# Reading the interface of a minibinder against an ESAT-6-like protein

The target is an ESAT-6-like protein from Bacillaceae, or possibly one domain of it. Its binding site runs along helices rich in leucine, methionine and alanine, with charged residues scattered among them.

Target sequence: MSLEIKVDPAAVQSLIEKARIIPGERMEEAISKLDALIDAVSDWKGDAKAEHDLASADLRKALVQTQALMEAMLATLDQAIEQMNETDEEMSSKFETKVDHYLADQ

Starting minibinder, 81 residues: SRRGRRRSFRASEAAFRALEKVGFDEDPDVRRLFALYDVVMALVDDDDPETIPFAVSAVEKSGDPELKRLLRSVRERRRRQ

Predicted starting complex, target first:
């Protein structure tokens, strides 16, 4: 059997590790910068501040939800690697359960 | 429905809108994550023929040569099925 027709779990794992920085560092940095901006204007007053607070809260919520989705995607990818060394039945059940729970919370 | 869950990420428009608000929708690393997810779904969900076109589109947008190689291997594996 030729190795050219097999999917290499190590190659997939390497790509997954490269992607972890997105929710773990880059999204977290974006949220932290937004929090710093919110704090910097915390003592402002008036209608402009009220509008800023509403928009900032909406943006923060969207960033946190997106971060959680990316973490769920990475967890699903981790399960897929385990499945390549285990059984298809176990992986299919875990994929549906994790994605279903995230989408139901939307 | 369980059958609909294999396509549920594509229907998650709220995640794309949040990414657009912060400019991550055009970020190469974010594009690679989405492309990687689509390729892996094409690998593990081999009874849904639509996973291949989505993976092809996502990998093309990412431009990532490692993902192109992975996608080629996945397509060859499914062709032997």
């Amino acid at each position: 059997m030729s190795l050219e027709i097999k999917v290499d779990p190590a190659a997939v794992q390497s790509l997954i590790e490269k992607a972890r920085i997105i929710p773990g560092e880059r999204m977290e940095e974006a949220i932290s910068k937004l929090d710093a901006l919110i704090d910097a204007v915390s003592d402002w007053k008036g209608d402009a501040k009220a509008e800023h607070d509403l928009a900032s809260a909406d943006l923060r919520k969207a960033l946190v939800q997106t971060q959680a989705l990316m973490e769920a995607m990475l967890a699903t990818l981790d399960q897929a690697i385990e499945q390549m060394n285990e059984t298809d039945e176990e992986m299919s059940s875990k994929f549906e359960t994790k994605v279903d729970h995230y989408l139901a919370d939307q | 429905s369980r059958r609909g869950r294999r396509r549920s990420f594509r229907a998650s428009e709220a995640a794309f809108r949040a990414l657009e608000k912060v400019g991550f929708d055009e970020d190469p690393d974010v594009r690679r994550l989405f492309a990687l997810y689509d390729v892996v779904m094409a690998l593990v969900d081999d009874d849904d023929p639509e996973t291949i076109p989505f993976a092809v589109s996502a990998v093309e947008k990412s431009g990532d040569p490692e993902l192109k190689r992975l996608l080629r291997s996945v397509r060859e594996r499914r062709r032997r099925q």

All structures and changes in binding described here are computed by a model, not measured. Each mutant is made from the best design so far and compared with it.

## 1. G4R

Does G4R bring about stronger binding than that of the starting design?

Prediction: No; binding is about the same. In the binder's first helix, neither Gly4 nor the much longer arginine keeps a lasting contact with the target. The change is dropped.

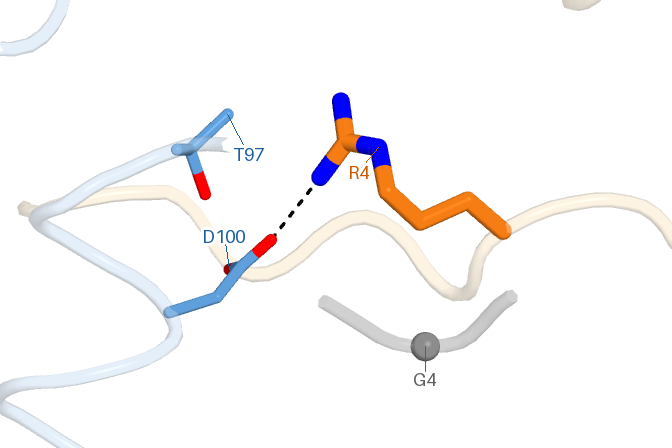
G4R near target Thr97 and Asp100, with the old binder overlaid on the new pose, the old residue gray, the new one orange and target residues blue. Only one of the repeated predictions is pictured each time, with dashes for its possible hydrogen bonds; the text counts only contacts that most of the models share.

## 2. S8T

After S8T, does binding to the target go down?

Prediction: No, it stays level. Threonine adds a methyl group in helix 1 but, like serine, finds no steady partner. A new contact between binder Phe34 and target Met70 brings no evident benefit, and Ser8 stays.

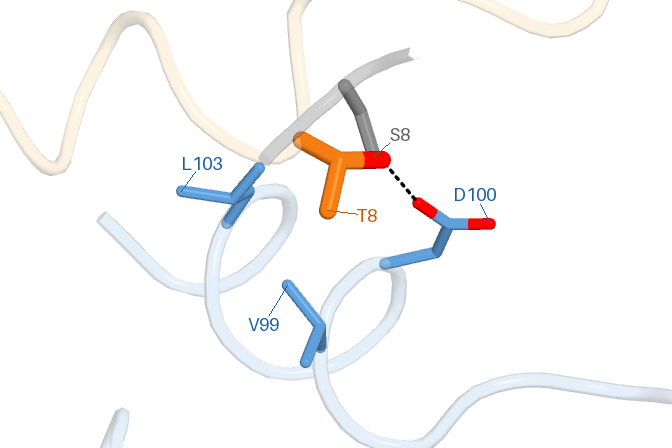
S8T with target Val99, Asp100 and Leu103.

## 3. L33F

Does L33F impair binding to the target?

Prediction: No, it improves binding. Leu33, in binder helix 2, rests against target Ala19, Ile22 and Met70. Phenylalanine keeps these partners and also reaches Pro23, Met73 and Leu74. Although some contacts rearrange elsewhere, the likely explanation is that the broad, nonpolar ring fills this hydrophobic patch more completely. L33F is carried forward.

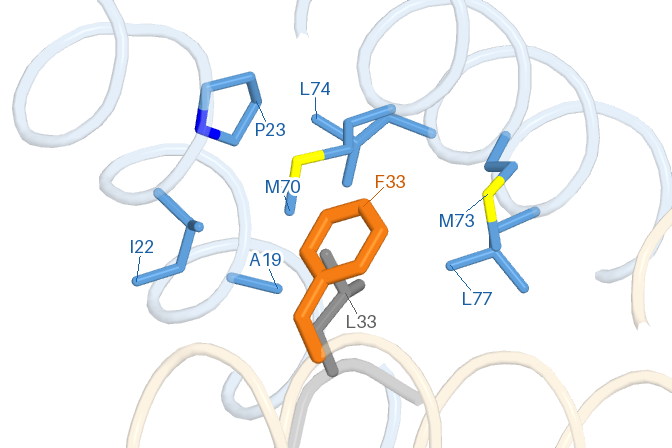
L33F among target Ala19, Ile22, Pro23, Met70, Met73 and Leu74.

## 4. A18R/D29I

Does the A18R/D29I mutant hold on to the target more tightly?

Prediction: Seemingly not; its grip stays similar. In helix 1, binder Ala18 touches target Ala62, whereas arginine puts its positive charge near target Lys61. In helix 2, isoleucine keeps Asp29's contact with target Ile22 but gives up the salt bridge to Arg26. The pose also shifts. Both changes look electrostatically unfavorable, so these contacts do not explain the even result. Neither is kept.

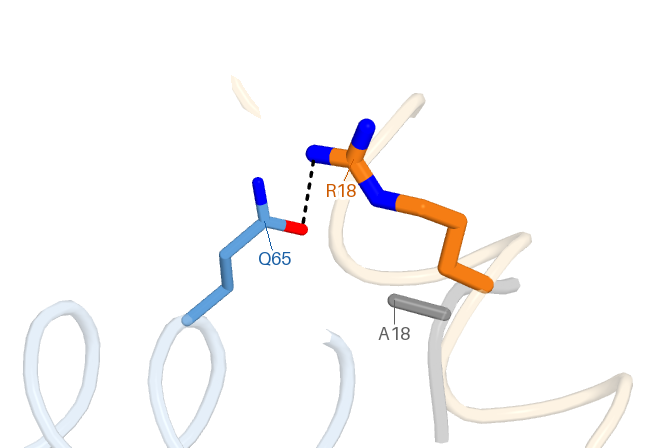
A18R with target Gln65, the old binder overlaid on the new pose.

## 5. Y37L

Does Y37L give stronger binding than the best design so far?

Prediction: No, binding weakens sharply. Tyr37, in binder helix 2, lies against target Met73, Thr76 and Leu77. With leucine there, the model cannot place the binder reliably. Leucine is hydrophobic too, so the ring's reach and flat surface probably matter. Tyr37 stays.

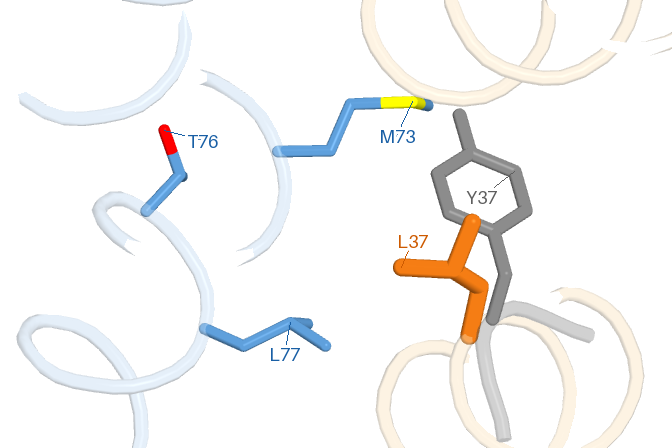
Y37L with target Met73, Thr76 and Leu77.

## 6. K21R

Does binding drop after K21R?

Prediction: No, it holds level. Lys21, in binder helix 1, only grazes target Asp58, while arginine forms a salt bridge with it. Such pairs often gain little, because both charges are already well served by water, and that may apply here. The change is not kept.

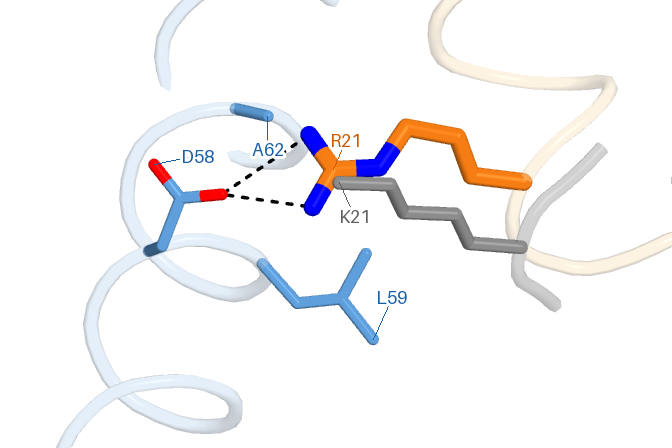
K21R with target Asp58, Leu59 and Ala62.

## 7. F33W/F34I

Does F33W/F34I impair binding?

Prediction: Yes, binding is impaired. In helix 2, Trp33 retains most of phenylalanine's partners and hydrogen-bonds to the backbone of target Ala19, but loses Pro23. Next door, isoleucine fails to maintain Phe34's contact with target Met73, and binder Asp29 comes away from target Ile22. The extra bulk at 33, the missing ring at 34, or both could be responsible. Both phenylalanines stay.

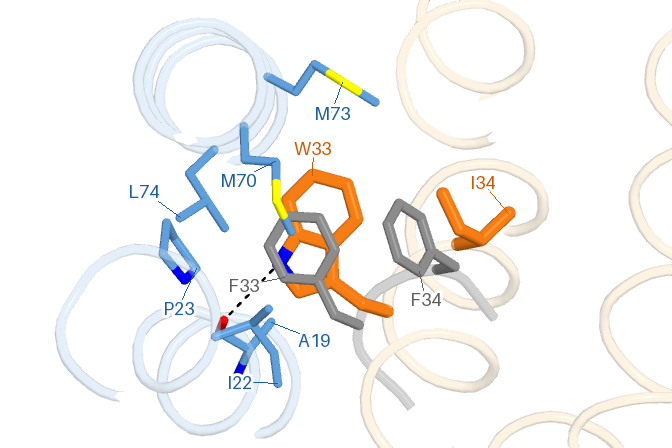
F33W/F34I with target Ala19, Ile22, Pro23, Met70, Met73 and Leu74.

## 8. L36W/M41W

Does the L36W/M41W mutant grip the target more tightly?

Prediction: Seemingly not; its grip loosens greatly. In binder helix 2, Leu36 sits against target Leu15 and Ile16, and Met41 against target Thr76. With tryptophan at both, no convincing bound arrangement emerges. The large rings may keep the helix from settling onto the target, though neither can be blamed individually. Both changes are discarded.

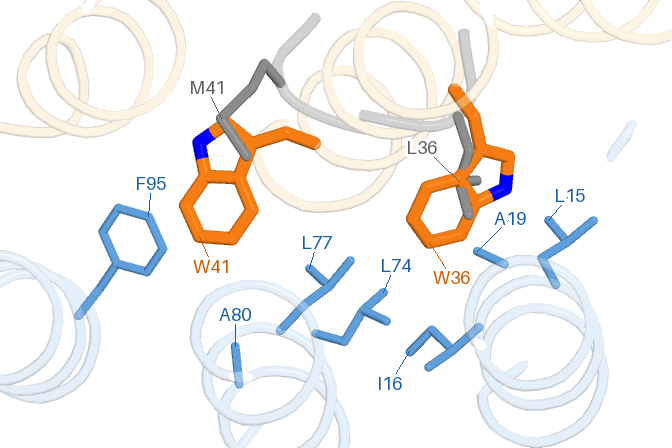
L36W/M41W with target Leu15, Ile16, Ala19, Leu74, Leu77, Ala80 and Phe95.

## 9. F24Y/D27N

Does F24Y/D27N bring about stronger binding?

Prediction: No; binding roughly matches the best design so far. Both positions lie in the binder loop between helices 1 and 2. Phe24 touches target Met27 and Ala30, while tyrosine meets Leu63 instead, a contact that binder Val22 loses. Neutral asparagine lacks Asp27's salt bridge to target Arg26. The loop appears to tolerate some rearrangement, but neither change is kept.

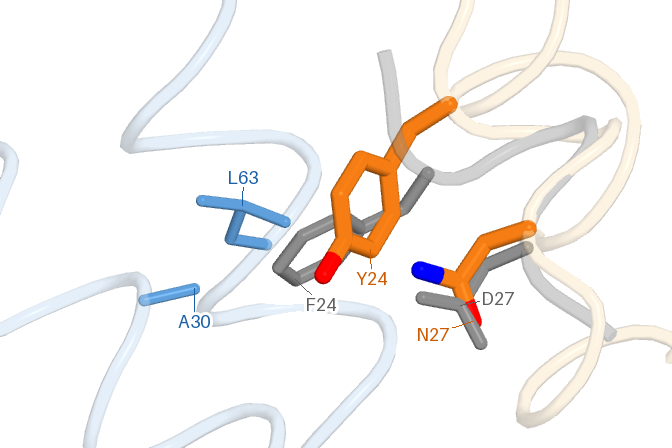
F24Y/D27N with target Ala30 and Leu63, the old binder overlaid on the new pose.

## 10. L70Y

After L70Y, does binding go down?

Prediction: Yes, it falls steeply. Leu70, in binder helix 4, nestles against target Val12. Tyrosine makes no lasting contact, the pose shifts, and binder Phe33 and Glu76 lose target Pro23 and Ile5, respectively. The longer, rigid side chain probably cannot fit where leucine does. Leu70 stays.

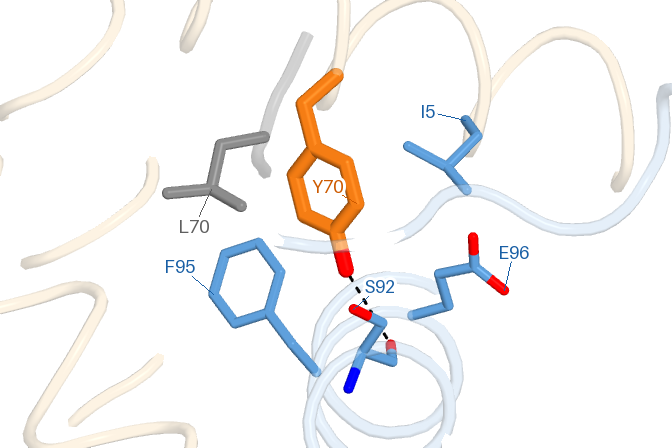
L70Y with target Ile5, Ser92, Phe95 and Glu96, the old binder overlaid on the new pose.

## 11. L36H

Does L36H harm binding to the target?

Prediction: Yes, severely. Replacing the helix 2 leucine that meets target Leu15 and Ile16 leaves the binder without a dependable placement. Histidine's polar ring plausibly suits these oily side chains poorly, since they offer it no hydrogen bonds. This single change shows that position 36 is sensitive in its own right, and leucine is retained.

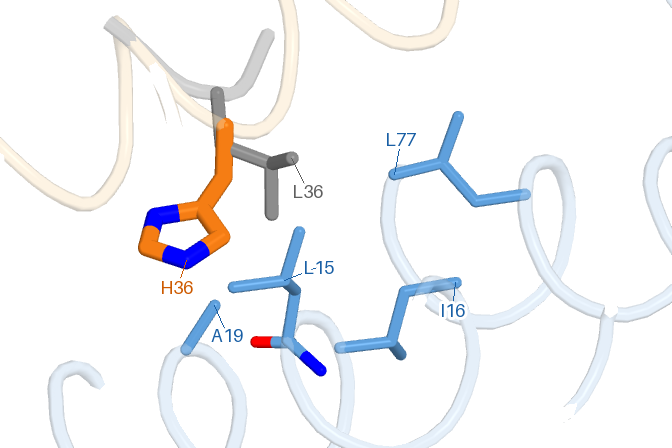
L36H with target Leu15, Ile16, Ala19 and Leu77.

## 12. L70N

Does the L70N mutant hold the target more firmly?

Prediction: Seemingly not; its hold is far weaker. Asparagine is close to leucine in size but polar, and the model finds no trustworthy complex. Taken with L70Y, this suggests that the helix 4 position facing target Val12 needs both moderate size and nonpolar character. The change is dropped.

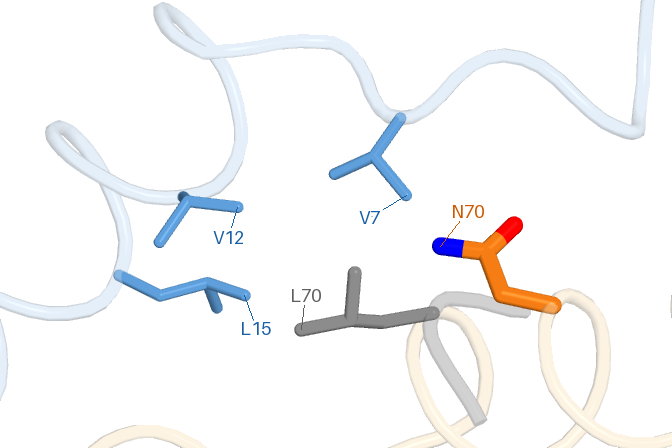
L70N overlaid on the earlier pose, with target Val7, Val12 and Leu15.

## 13. V44L

Does V44L produce stronger binding than the best design so far?

Prediction: No, binding weakens. Val44, in binder helix 2, touches target Ala80. Leucine keeps that contact and adds target Phe95, while binder Leu36 picks up target Leu77. These gains do not explain the decline, a reminder that more contact need not mean a better fit. Val44 stays.

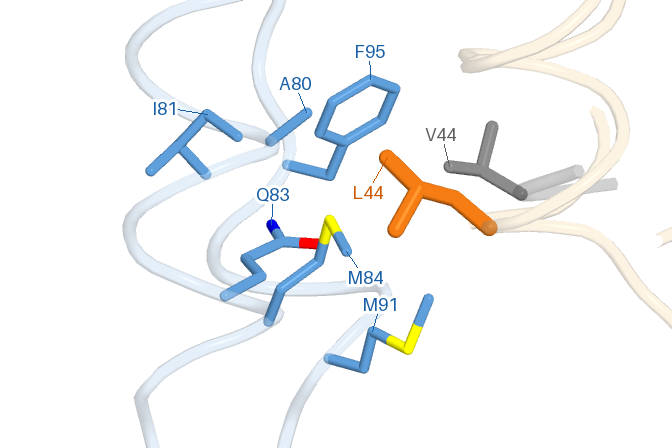
V44L with target Ala80, Ile81, Gln83, Met84, Met91 and Phe95.

## 14. L43R/S73Q

Does binding fall after L43R/S73Q?

Prediction: No, it goes up instead. In helix 2, Arg43 preserves leucine's packing against target Val7 and Met84 and adds a hydrogen bond to the Met84 backbone. In helix 4, Ser73 bonds to the backbone of target Glu4, whereas glutamine bonds to that of Asp8 and also leans on Val7.

Nearby, binder Leu67 gains target Leu15 and binder Arg69 gains target Asp8. Binder Glu66 loses target Leu15 and its salt bridge to Lys18, ending up near the similarly charged Asp8.

Both new side chains combine a stem that can pack with a tip that can hydrogen-bond. That may explain the gain, although neither can be credited alone. Both are carried forward alongside L33F.

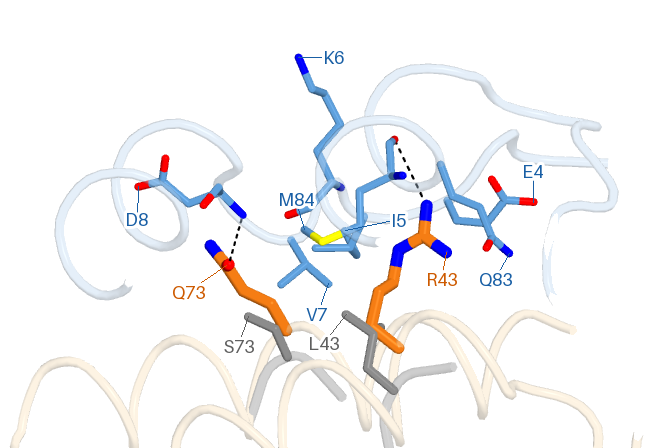
L43R/S73Q with target Glu4 through Asp8, Gln83 and Met84.

## 15. F33Y

Does F33Y impair binding?

Prediction: Yes, binding suffers. In helix 2, tyrosine keeps the ring's contacts with target Ala19, Ile22, Met70, Met73 and Leu74 and adds a hydrogen bond to the Met70 backbone. Binder Asp29 loses target Ile22, as it does with F33W/F34I. Fitting a hydroxyl into this nonpolar patch may cost more than the bond repays. Phe33 stays.

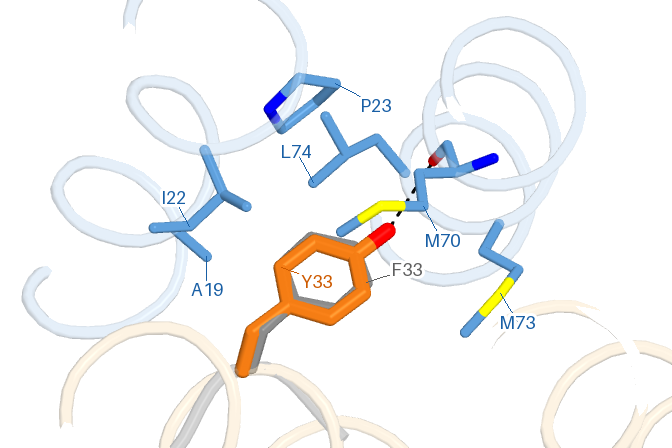
F33Y with target Ala19, Ile22, Pro23, Met70, Met73 and Leu74.

## 16. V22A/R43A

Does the V22A/R43A mutant cling more tightly?

Prediction: Seemingly not; its grip loosens. Val22, in binder helix 1, lies against target Leu59 and Leu63, but alanine only brushes Leu63. In helix 2, Ala43 gives up arginine's packing and backbone hydrogen bond, merely skimming target Met84 and Met91. Lost contact at either position could account for the result, and neither change is kept.

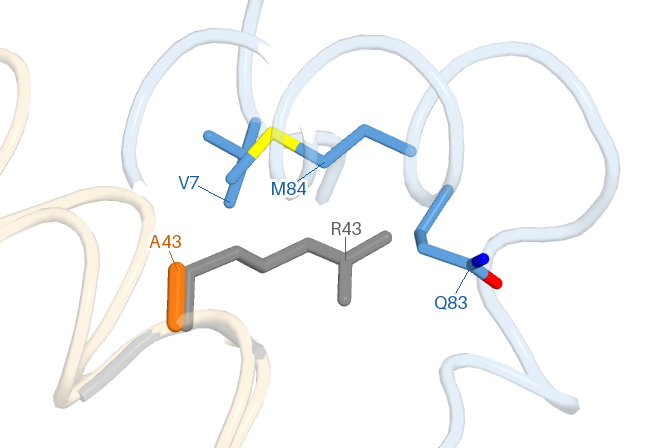
R43A with target Val7, Gln83 and Met84.

## 17. K21R

With L43R/S73Q now in place, does K21R bring about stronger binding?

Prediction: No; binding is about equal. Here Lys21 in helix 1 has no steady partner, while arginine forms a salt bridge with target Asp58 and touches Leu59. Binder Leu19 meanwhile loses target Met70. Again the added charge pair brings no clear advantage, and Lys21 stays.

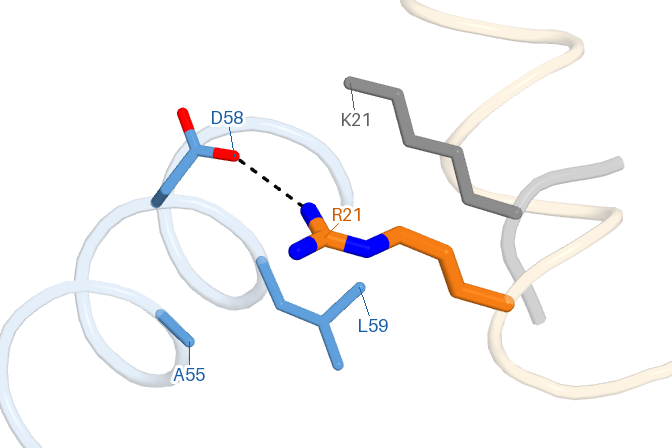
K21R with target Ala55, Asp58 and Leu59, the old binder overlaid on the new pose.

## What this target wants from a binder

The best design overall is mutant 14, which carries L33F/L43R/S73Q. It is predicted to bind far better than the start, with a confidently modelled interface.

Final sequence: SRRGRRRSFRASEAAFRALEKVGFDEDPDVRRFFALYDVVMARVDDDDPETIPFAVSAVEKSGDPELKRLLRQVRERRRRQ

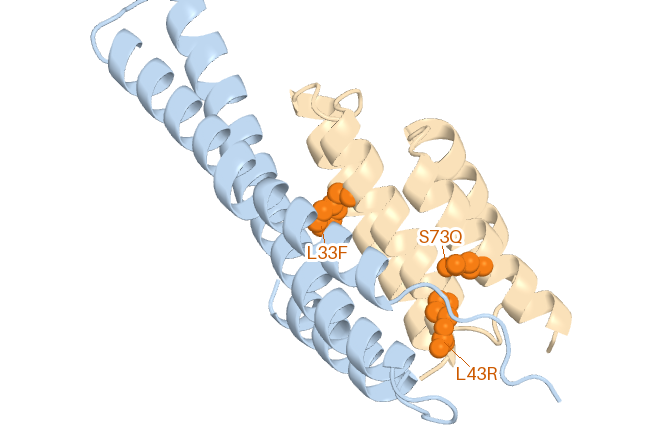
The final complex, with the target pale blue, the binder pale orange and side chains that differ from the start as orange spheres.

The predictions favor a closely fitted hydrophobic face on binder helix 2. Phenylalanine does best of the residues tried at 33, bridging target Ala19 and Ile22 to Met70, Met73 and Leu74. Binder Leu36 suits target Leu15 and Ile16, binder Tyr37 covers target Met73, Thr76 and Leu77, and compact valine is preferred to leucine at 44. On helix 4, Leu70 supplies a medium-sized nonpolar partner for target Val12.

Around this core, the predictions favor Arg43 and Gln73 as a pair, long polar side chains that both pack and bond to the target backbone. Binder Val22 and Phe34 seem worth keeping, though neither is changed alone.

The largest predicted losses come from polar residues at 36 or 70, tyrosine at 70, tryptophans at 36 and 41 together, and leucine at 37. Adding a hydroxyl at 33 is also disfavored. Mutants that alter the unengaged positions 4 and 8, or make or break salt bridges at 21, 27 and 29, leave predicted binding about where it is.